# Design review: a helical minibinder for a Cytophagales NUDIX domain protein

The target is a NUDIX domain-containing protein from Cytophagales.

Target sequence: METPAQNVTAVYGNKVRVRACGICIKEDKVLLINHALYGSEFWSPPGGGLEFGESVTECLKREFKEETGLIIEVGGMLFMHEFIRPPLHAIELFFNVLSWQGGLEIGRDPEFSGSEQIIKEVRFLSFKEINALPDQSVHAIFRKVSAPEDLFRLSGVV

Starting binder sequence: NESEYKQLLFFLKDEFFDLYKKLKKNYDDKEVLDDFLNVSYIIAEFLKSIGDDPEVNKFINMIEKIEENKDDVDPEEVFKLVKELVKIFKKENN

Predicted complex (target, then binder):
């Protein structure tokens, strides 16, 4: 008997997803979001998928507001990250965040209670804190750098 | 085994919730609904490949129920599916 999942995987795996992500630095610390991820945690910069009809700048401002409550000024593109693991193909465009307004607020889905929220926390982490995380519990780009200034030395496809 | 799957699962989760947001704007958008169910199945199959969590089977059954009725989708059933995935993601594994 053919399963729907096998057929679906073959069809869906032909799509390329574009995400915009922001590097937001405060006093040598990086703004990261901690996500609940199947019995563990995963830390990643604010960001998300580009929607049809919006610019990458619009996407990043929208995602930052939704996830962190911050209203940001988007700067220049820094590098892109390529993740190809069939059935998933993602391209992530990383931008500098020049400034922000507002206080940090954990992004919430109003339909869910606090205990049902996937985002666990939003905060600025030092590289000492990032380096202490399990390797698989933080976005892969943070294993390619060792200090905040290194994020601005990455270029091209990483 | 855990080192290779977390980034993949993070991206799948991100896509799932992006599609849910789009679906809430228009439950009659069949292309968005198809993509949402497709990502849901991919997540479920991935979770089955790395564990034996019976909640994953429950999640699969919920996807199948929605797929059987996709000409007249019940928004409450979609919401229950999303809540089940949240429950699975927040469940502590030993």
């Amino acid at each position: 008997m053919e399963t729907p999942a096998q057929n679906v995987t073959a069809v869906y795996g032909n799509k390329v997803r574009v995400r915009a992500c922001g590097i937001c630095i405060k006093e040598d610390k990086v703004l990261l979001i901690n996500h609940a991820l199947y019995g563990s945690e995963f830390w990643s910069p604010p960001g998300g998928g580009l929607e049809f009809g919006e610019s990458v700048t619009e996407c990043l401002k929208r995602e930052f507001k939704e996830e962190t409550g911050l209203i940001i000024e988007v700067g220049g593109m820094l590098f892109m990250h390529e993740f190809i693991r069939p059935p998933l193909h993602a391209i992530e465009l990383f931008f500098n965040v020049l400034s922000w307004q507002g206080g940090l607020e954990i992004g919430r889905d109003p339909e869910f209670s606090g205990s049902e929220q996937i985002i666990k926390e939003v905060r600025f982490l030092s590289f000492k804190e990032i380096n202490a995380l399990p390797d698989q519990s933080v976005h892969a780009i943070f294993r390619k750098v060792s200090a905040p200034e290194d994020l601005f030395r990455l270029s091209g496809v990483v | 085994n855990e080192s290779e799957y977390k980034q993949l699962l993070f991206f799948l989760k991100d896509e799932f919730f992006d599609l849910y947001k789009k679906l809430k704007k228009n439950y009659d958008d069949k292309e968005v609904l198809d993509d949402f169910l497709n990502v849901s199945y991919i997540i479920a199959e991935f979770l089955k490949s790395i564990g034996d969590d019976p909640e994953v089977n429950k999640f699969i059954n919920m996807i199948e129920k929605i797929e059987e009725n996709k000409d007249d989708v019940d928004p409450e059933e979609v919401f229950k599916l999303v809540k089940e995935l949240v429950k699975i993601f927040k469940k502590e594994n030993n």

Every structure and every outcome below is computed; none has been measured.

## Helix 4 and the loops

The first mutant is S3D/F79I, made on the starting design, which is the first parent. Ser3, in the binder's N-terminal loop, only grazes the target's Gln136. Phe79, on helix 4, lies against the target's Glu111 and Phe112.

When S3D/F79I is modeled, the predicted complex with the target is unaffected, and the parent stays as it was. Asp3 still just grazes Gln136. Ile79 keeps Phe112 but lets go of Glu111. Isoleucine is smaller than phenylalanine but still greasy, which is probably enough for Phe112.

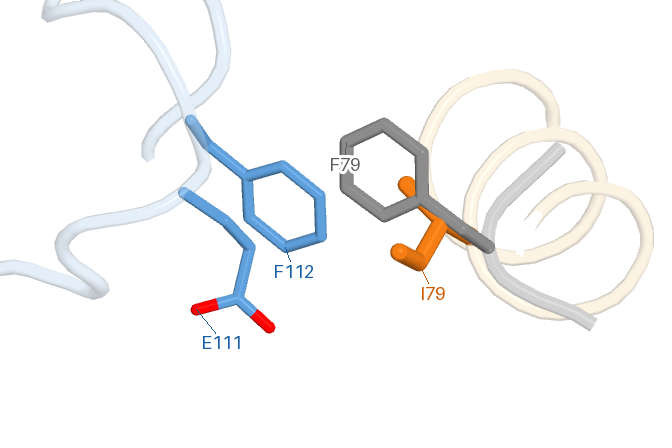
Close-up of F79I beside the target's Glu111 and Phe112, with the old side chain in gray, the new one in orange and the target's residues in blue. Only one of the repeated predictions is pictured each time, with dashes for its possible hydrogen bonds; the text follows the consensus of the predictions, so the two can differ.

The next mutant is E15Q/D53F/V82T. Glu15, on helix 1, touches the target's Tyr12 and hydrogen-bonds to it, and forms a salt bridge with the target's Arg17. Asp53, in a loop, has slight contact with the target's Tyr38. Val82, on helix 4, rests on the target's Phe112.

Compared with the parent, E15Q/D53F/V82T produces equivalent predicted binding and is not carried forward. Gln15 keeps contact with Arg17 but loses Tyr12. Phe53 now lies against Tyr38, and Thr82 stays on Phe112. Neutral glutamine cannot form the salt bridge, so that loss appears to be small or made up elsewhere.

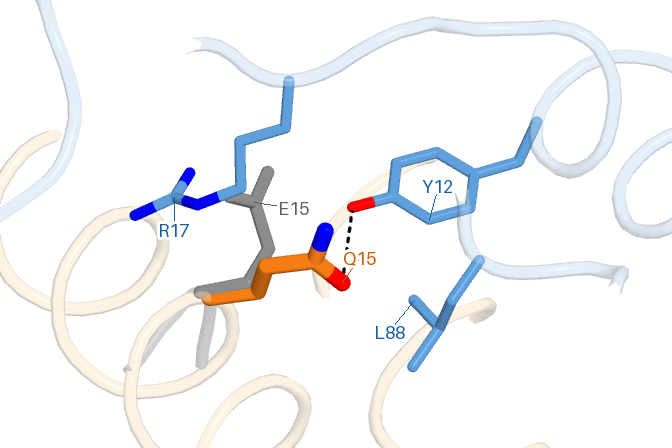
Close-up of E15Q with the target's Tyr12, Arg17 and Leu88.

D18E/F89Y follows. Asp18, on helix 1, sits near the target's Glu63, which has the same charge. Phe89, on helix 4, contacts the target's Leu37, Tyr38 and Ile118, and its backbone bonds with the backbones of Tyr38 and Gly39.

The predicted change in binding for D18E/F89Y is none, and the parent stands. Glu18 now lies near two like charges, the target's Glu51 and Glu63. Tyr89 keeps Leu37, Ile118 and the backbone bond with Tyr38, but not the one with Gly39. Tyrosine retains the aromatic ring, which likely explains why position 89 tolerates it.

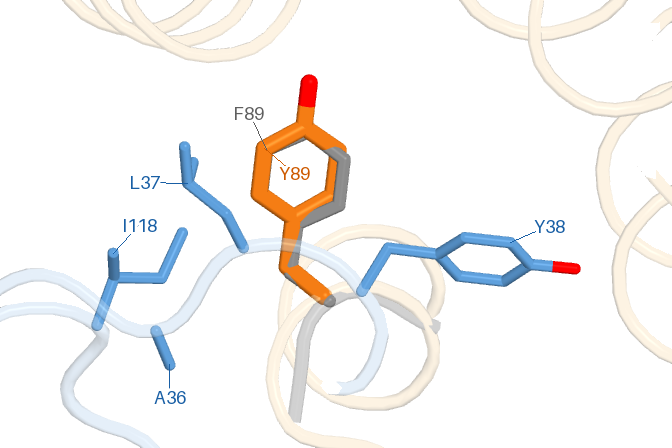
Close-up of F89Y with the target's Ala36, Leu37, Tyr38 and Ile118.

## Helix 1 against the strands

The L9K/F10Y/D14N mutant changes three helix 1 residues. Leu9 rests on the target's Leu37. Phe10 contacts the target's His35, Phe42 and Ser44. Asp14 forms a salt bridge with the target's Arg19.

Versus the parent, L9K/F10Y/D14N is predicted to bind worse, and it is dropped. Lys9 touches Leu37 and Tyr38, and its side chain hydrogen-bonds to the backbone of Tyr38. Tyr10 gains a hydrogen bond to Ser44 but loses His35. Asn14 touches Arg19 without the salt bridge. A charged lysine in place of a greasy leucine may be part of the cost, though nothing here separates the three substitutions.

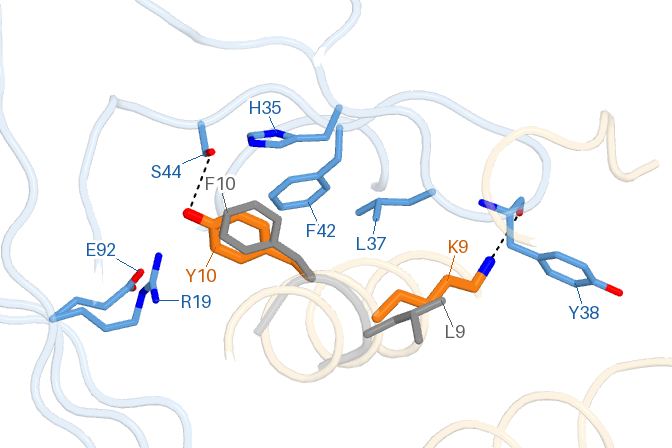
Close-up of L9K and F10Y with the target's Arg19, His35, Leu37, Tyr38, Phe42, Ser44 and Glu92.

F10I/E15Q/K21E comes next, on the same parent. Phe10 and Glu15 have the contacts already described. Lys21, further along helix 1, pairs with the target's Glu66 and sits near the like-charged Arg62.

When F10I/E15Q/K21E is modeled, the complex is predicted to be strongly destabilized, and the parent is kept. Ile10 loses Ser44 and gains Leu37. Gln15 only brushes Tyr12 and Arg17, and Glu21 holds no steady contact. The charge reversal at position 21, facing acidic Glu66, is a reasonable suspect, since E15Q was tolerated in an earlier mutant. The effect is not isolated.

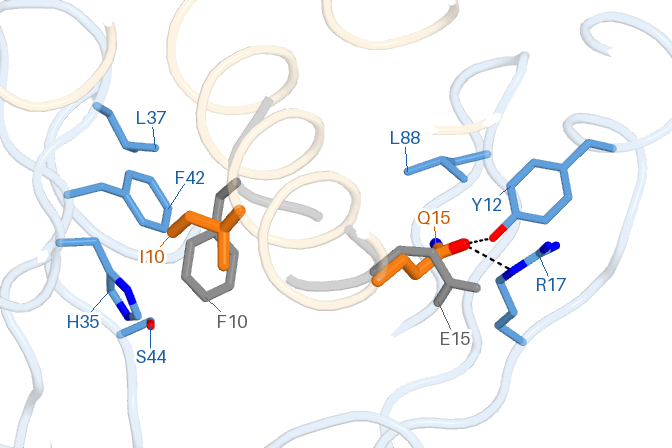
Close-up of F10I and E15Q with the target's Tyr12, Arg17, His35, Leu37, Phe42, Ser44 and Leu88.

The K6L/L8Y mutant works near the start of helix 1. Lys6 touches the target's Leu37, Phe42 and Gln136 and hydrogen-bonds to Ser40. Leu8 lies against the target's Phe83 and Leu88.

Compared with the parent, K6L/L8Y produces tighter predicted binding. Both substitutions are carried forward, and this mutant becomes the new parent. Leu6 gives up the hydrogen bond but sits on Ser40, Phe42 and Gln136. Tyr8 keeps Phe83 and Leu88 and adds Arg85. Greasy leucine probably suits Phe42 better than charged lysine does, but the pair was modeled only together.

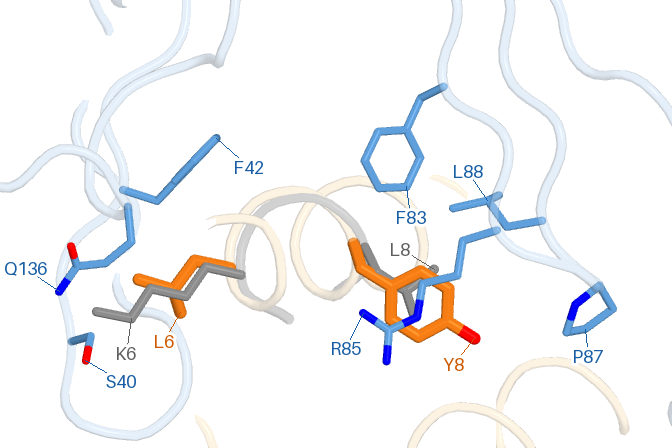
Close-up of K6L and L8Y with the target's Ser40, Phe42, Phe83, Arg85, Pro87, Leu88 and Gln136.

## Helix 2 and the target's first helix

N38A/Y41M tests helix 2. Asn38 contacts the target's Val8 and Tyr12, while Tyr41 lies on the target's Pro4 and Val8.

The predicted change in binding for N38A/Y41M is none, so the parent remains. Ala38 reaches only Val8, and Met41 has no lasting contact. The contacts do not explain why losing this much costs so little.

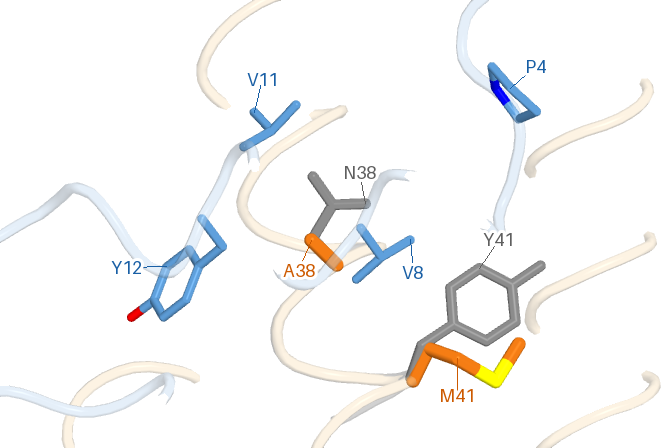
Close-up of N38A and Y41M with the target's Pro4, Val8, Val11 and Tyr12.

## Along the face of helix 1

Next is F11Q/K13L/D14Y. In the current parent, Phe11 touches the target's Arg19, Phe83, Leu88, Ala90 and Glu92. Lys13 rests on the target's Leu37, and Asp14 forms salt bridges with the target's Arg17 and Arg19.

Versus the parent, F11Q/K13L/D14Y is predicted to bind worse, and it is set aside. Gln11 keeps Phe83 and hydrogen-bonds to Glu92, but loses the rest. Leu13 shifts to Ile118. Tyr14 touches Gly48, and its side chain hydrogen-bonds to the target's Glu67 and to the backbone of Gly47. Polar glutamine is likely a poor substitute for phenylalanine near Leu88, though the three substitutions came together.

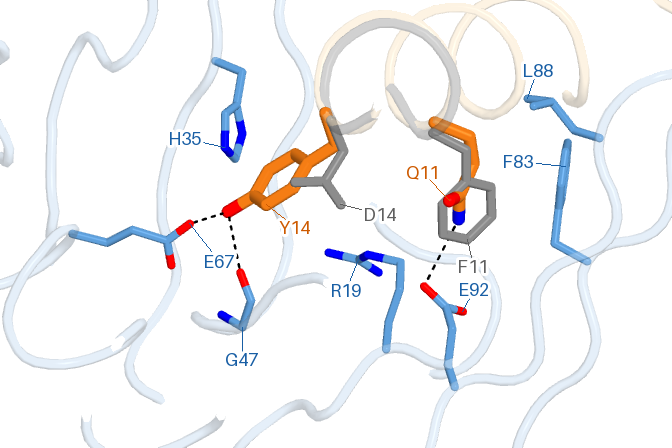
Close-up of F11Q and D14Y with the target's Arg19, His35, Gly47, Glu67, Phe83, Leu88 and Glu92.

K21Y/K83Q removes two lysines. Lys21 still pairs with the target's Glu66. Lys83, on helix 4, lies on the target's Phe112 and pairs with Glu116.

When K21Y/K83Q is modeled, the predicted complex is unaffected, and the parent stays. Tyr21 makes no steady contact, and Gln83 only skims Gln117. Unlike glutamate, neutral tyrosine does not set a negative charge against Glu66, which may be why this change at position 21 is tolerated.

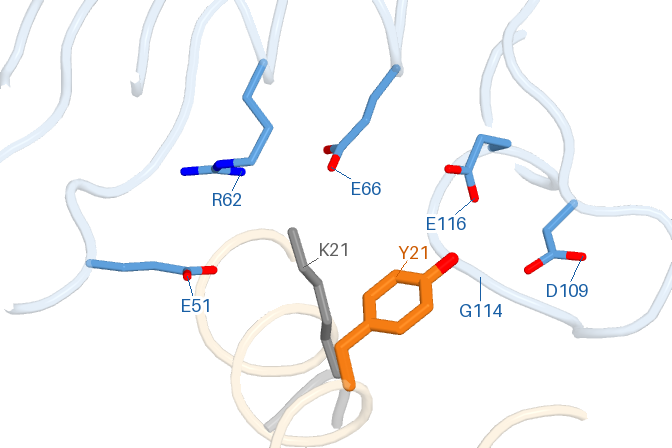
Close-up of K21Y with the target's Glu51, Arg62, Glu66, Asp109, Gly114 and Glu116.

In Y5N/F10V, Tyr5 starts with slight contact to the target's Ser40 and Arg85. Phe10 touches the target's Arg19, His35, Phe42 and Ser44.

Compared with the parent, Y5N/F10V produces equivalent predicted binding and is not adopted. Asn5 hydrogen-bonds to Arg85. Val10 keeps His35 and Phe42, gains Leu37 and loses Arg19 and Ser44. Valine is smaller but still greasy, which probably preserves enough here.

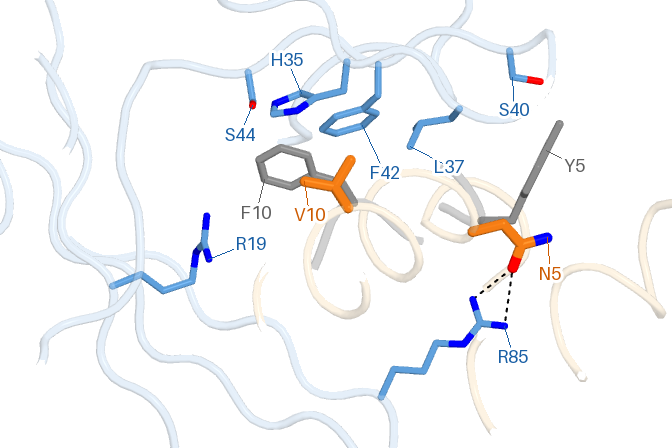
Close-up of Y5N and F10V with the target's Arg19, His35, Leu37, Ser40, Phe42, Ser44 and Arg85.

S3Q/Y8H/K21H follows. Ser3 brushes the target's Gln136 and Arg143, Tyr8 lies on Phe83, Arg85 and Leu88, and Lys21 pairs with Glu66.

The predicted change in binding for S3Q/Y8H/K21H is none, and the parent is retained. Gln3 grazes Asp135 and Gln136. His8 keeps Phe83 and Leu88 but loses Arg85, and His21 merely skims Asp109. Histidine is still aromatic, which may help it hold Phe83.

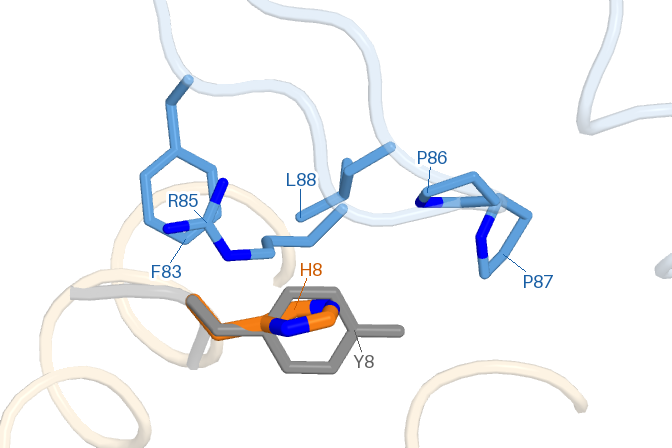
Close-up of Y8H with the target's Phe83, Arg85, Pro86, Pro87 and Leu88.

Q7E/Y8L/F11Y changes three neighbors. Gln7 touches the target's Phe42, Phe83 and His139, and its side chain hydrogen-bonds to the backbone of Ala140. Tyr8 and Phe11 have the contacts given above.

Versus the parent, Q7E/Y8L/F11Y is predicted to bind equally well, and the parent does not change. Glu7 loses His139 and Ala140 but pairs with Arg143, its opposite in charge. Leu8 keeps Phe83 and Leu88. Tyr11 loses Leu88 but hydrogen-bonds to Glu92 and His139. These gains may offset the losses.

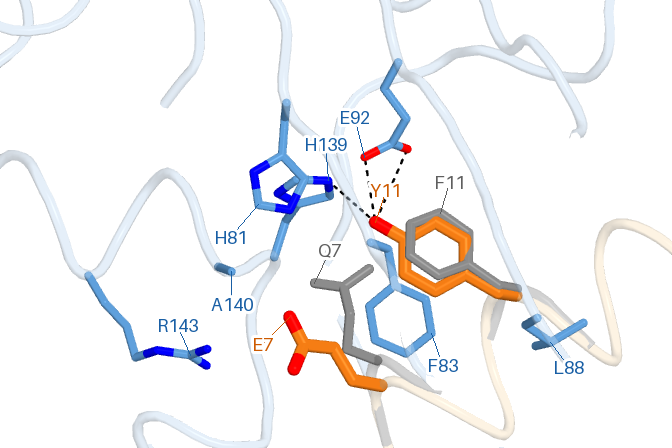
Close-up of Q7E and F11Y with the target's His81, Phe83, Leu88, Glu92, His139, Ala140 and Arg143.

K13Q/D14G/D53E replaces Lys13, which rests on the target's Leu37; Asp14, which pairs with Arg17 and Arg19; and Asp53, which grazes Tyr38.

When K13Q/D14G/D53E is modeled, the predicted complex is unaffected, and the parent holds. Gln13 moves to Ile118, Gly14 touches nothing steadily, and Glu53 still grazes Tyr38. The contacts do not show what makes up for the two lost salt bridges.

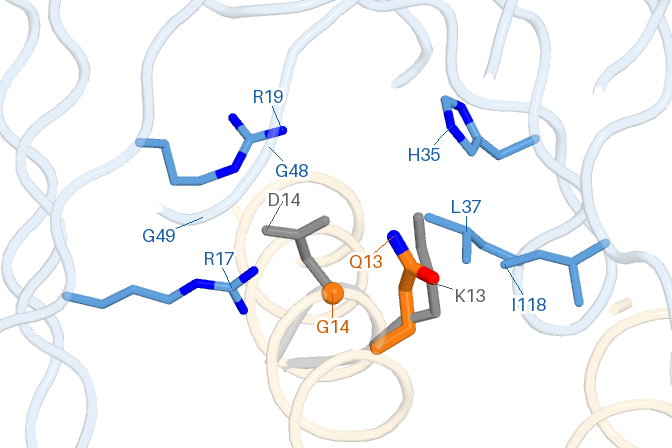
Close-up of K13Q and D14G with the target's Arg17, Arg19, His35, Leu37, Gly48, Gly49 and Ile118.

## Helix 1 and helix 2 together

Y8F/N38R pairs a helix 1 change with one on helix 2. Tyr8 lies on the target's Phe83, Arg85 and Leu88, and Asn38 on Val8 and Tyr12.

Compared with the parent, Y8F/N38R produces equivalent predicted binding and is not carried forward. Phe8 keeps all three of its partners. Arg38 keeps Val8 and Tyr12 and adds Lys15, a like charge. The ring at position 8 seems to matter more than its hydroxyl.

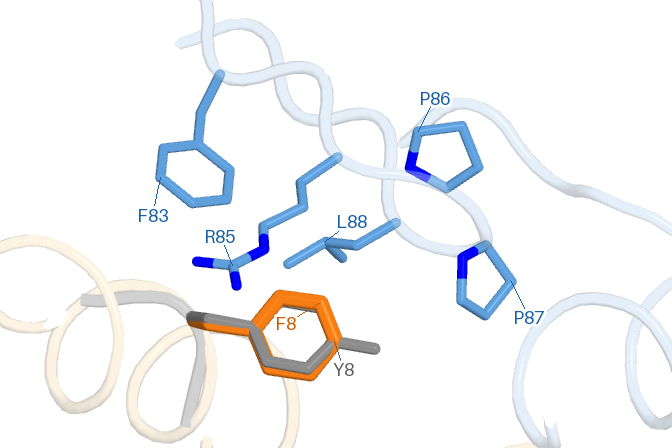
Close-up of Y8F with the target's Phe83, Arg85, Pro86, Pro87 and Leu88.

## The N-terminus, helix 1 and helix 3

E2D/F11L/E67W spans three regions. Glu2, in the N-terminal loop, grazes the target's Gln136. Phe11 touches Arg19, Phe83, Leu88, Ala90 and Glu92. The binder's Glu67, on helix 3, has no steady contact.

The predicted change in binding for E2D/F11L/E67W is an increase. All three substitutions are carried forward, making a new parent. Asp2 forms a salt bridge with Arg85. Leu11 keeps Arg19, Phe83 and Leu88, and its backbone hydrogen-bonds to Arg17. Trp67 lies against the target's Pro4. The large, greasy tryptophan may help by adding contact where there was none, but credit cannot be divided among the three.

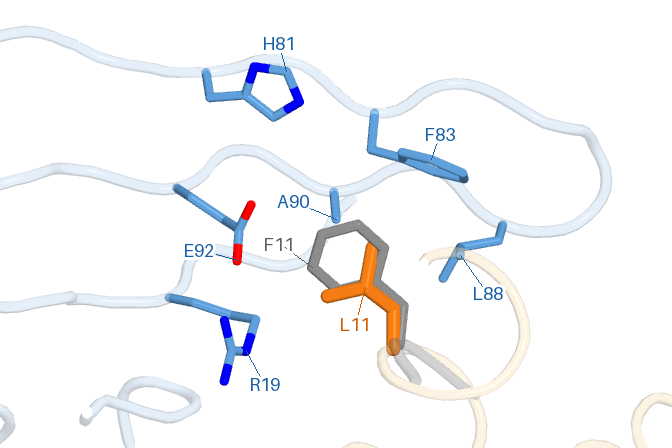
Close-up of F11L with the target's Arg19, His81, Phe83, Leu88, Ala90 and Glu92.

## Around the target's Arg17 and Tyr38

E15N/G51A builds on the new parent, where Glu15 touches and pairs with the target's Arg17. Gly51, in a loop, grazes the target's Tyr38.

Versus the parent, E15N/G51A is predicted to bind equally well, so the parent stands. Asn15 loses the salt bridge but touches Arg17 and Tyr12 and hydrogen-bonds to Tyr12. Ala51 makes fuller contact with Tyr38. The new polar contact may offset the lost charge pairing.

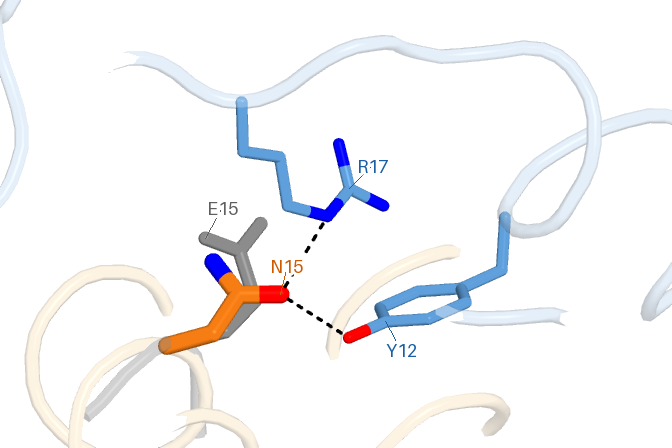
Close-up of E15N with the target's Tyr12 and Arg17.

L9M/E15V is made on the same parent. Leu9 grazes the target's Leu37 and Tyr38, and Glu15 again pairs with Arg17.

When L9M/E15V is modeled, the predicted complex is unaffected, and the parent is kept. Met9 rests more fully on Leu37 and Tyr38. Val15 touches Tyr12 and Arg17 without any salt bridge. Methionine is greasy like leucine, which likely explains why position 9 accepts it.

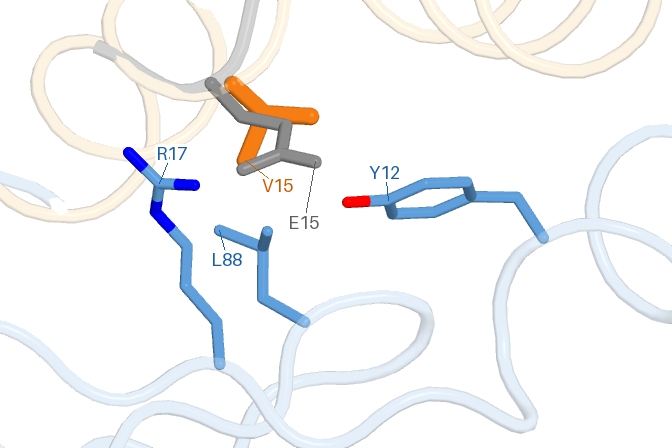
Close-up of E15V with the target's Tyr12, Arg17 and Leu88.

## The assembled design

The overall best is the starting design with K6L/L8Y and E2D/F11L/E67W. It is predicted to bind better than the start.

Best binder sequence: NDSEYLQYLFLLKDEFFDLYKKLKKNYDDKEVLDDFLNVSYIIAEFLKSIGDDPEVNKFINMIEKIWENKDDVDPEEVFKLVKELVKIFKKENN

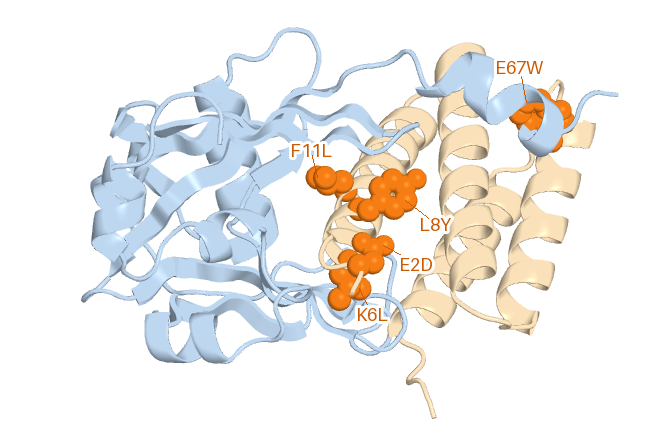
The whole final complex, with the target in pale blue, the binder in pale orange and the side chains that differ from the start as orange spheres.

## What this target wants from a binder

The predictions favor a binder whose helix 1 carries a greasy face against the target's strands. Position 6 suits leucine beside Phe42, though its gain came together with L8Y. Position 8 should cover Phe83 and Leu88; tyrosine, phenylalanine, histidine and leucine all appear workable. Position 11 favors leucine, accepts tyrosine and seems ill served by glutamine, although each was modeled in company. Position 9 takes leucine or methionine, while lysine appeared only in a weaker mutant. Position 10 looks best kept greasy: valine passed, and isoleucine failed only alongside K21E.

Charge calls for more caution. Losing the lysine at position 21 is tolerated, but glutamate there, near the target's Glu66, belongs to the worst mutant and is best avoided. The acids at positions 14 and 15 pair with Arg17 and Arg19, yet D14G and several neutral residues at 15 passed, so those salt bridges look helpful at most. Asp2, facing Arg85, is worth keeping, with its share of the gain unproven.

Elsewhere, helix 4 needs greasy or aromatic side chains near Phe112, Leu37 and Ile118, and it tolerates modest swaps. Helix 2 accepts changes at positions 38 and 41. Trp67 against Pro4 suggests that helix 3 can add contact, and testing it alone would be a useful next step.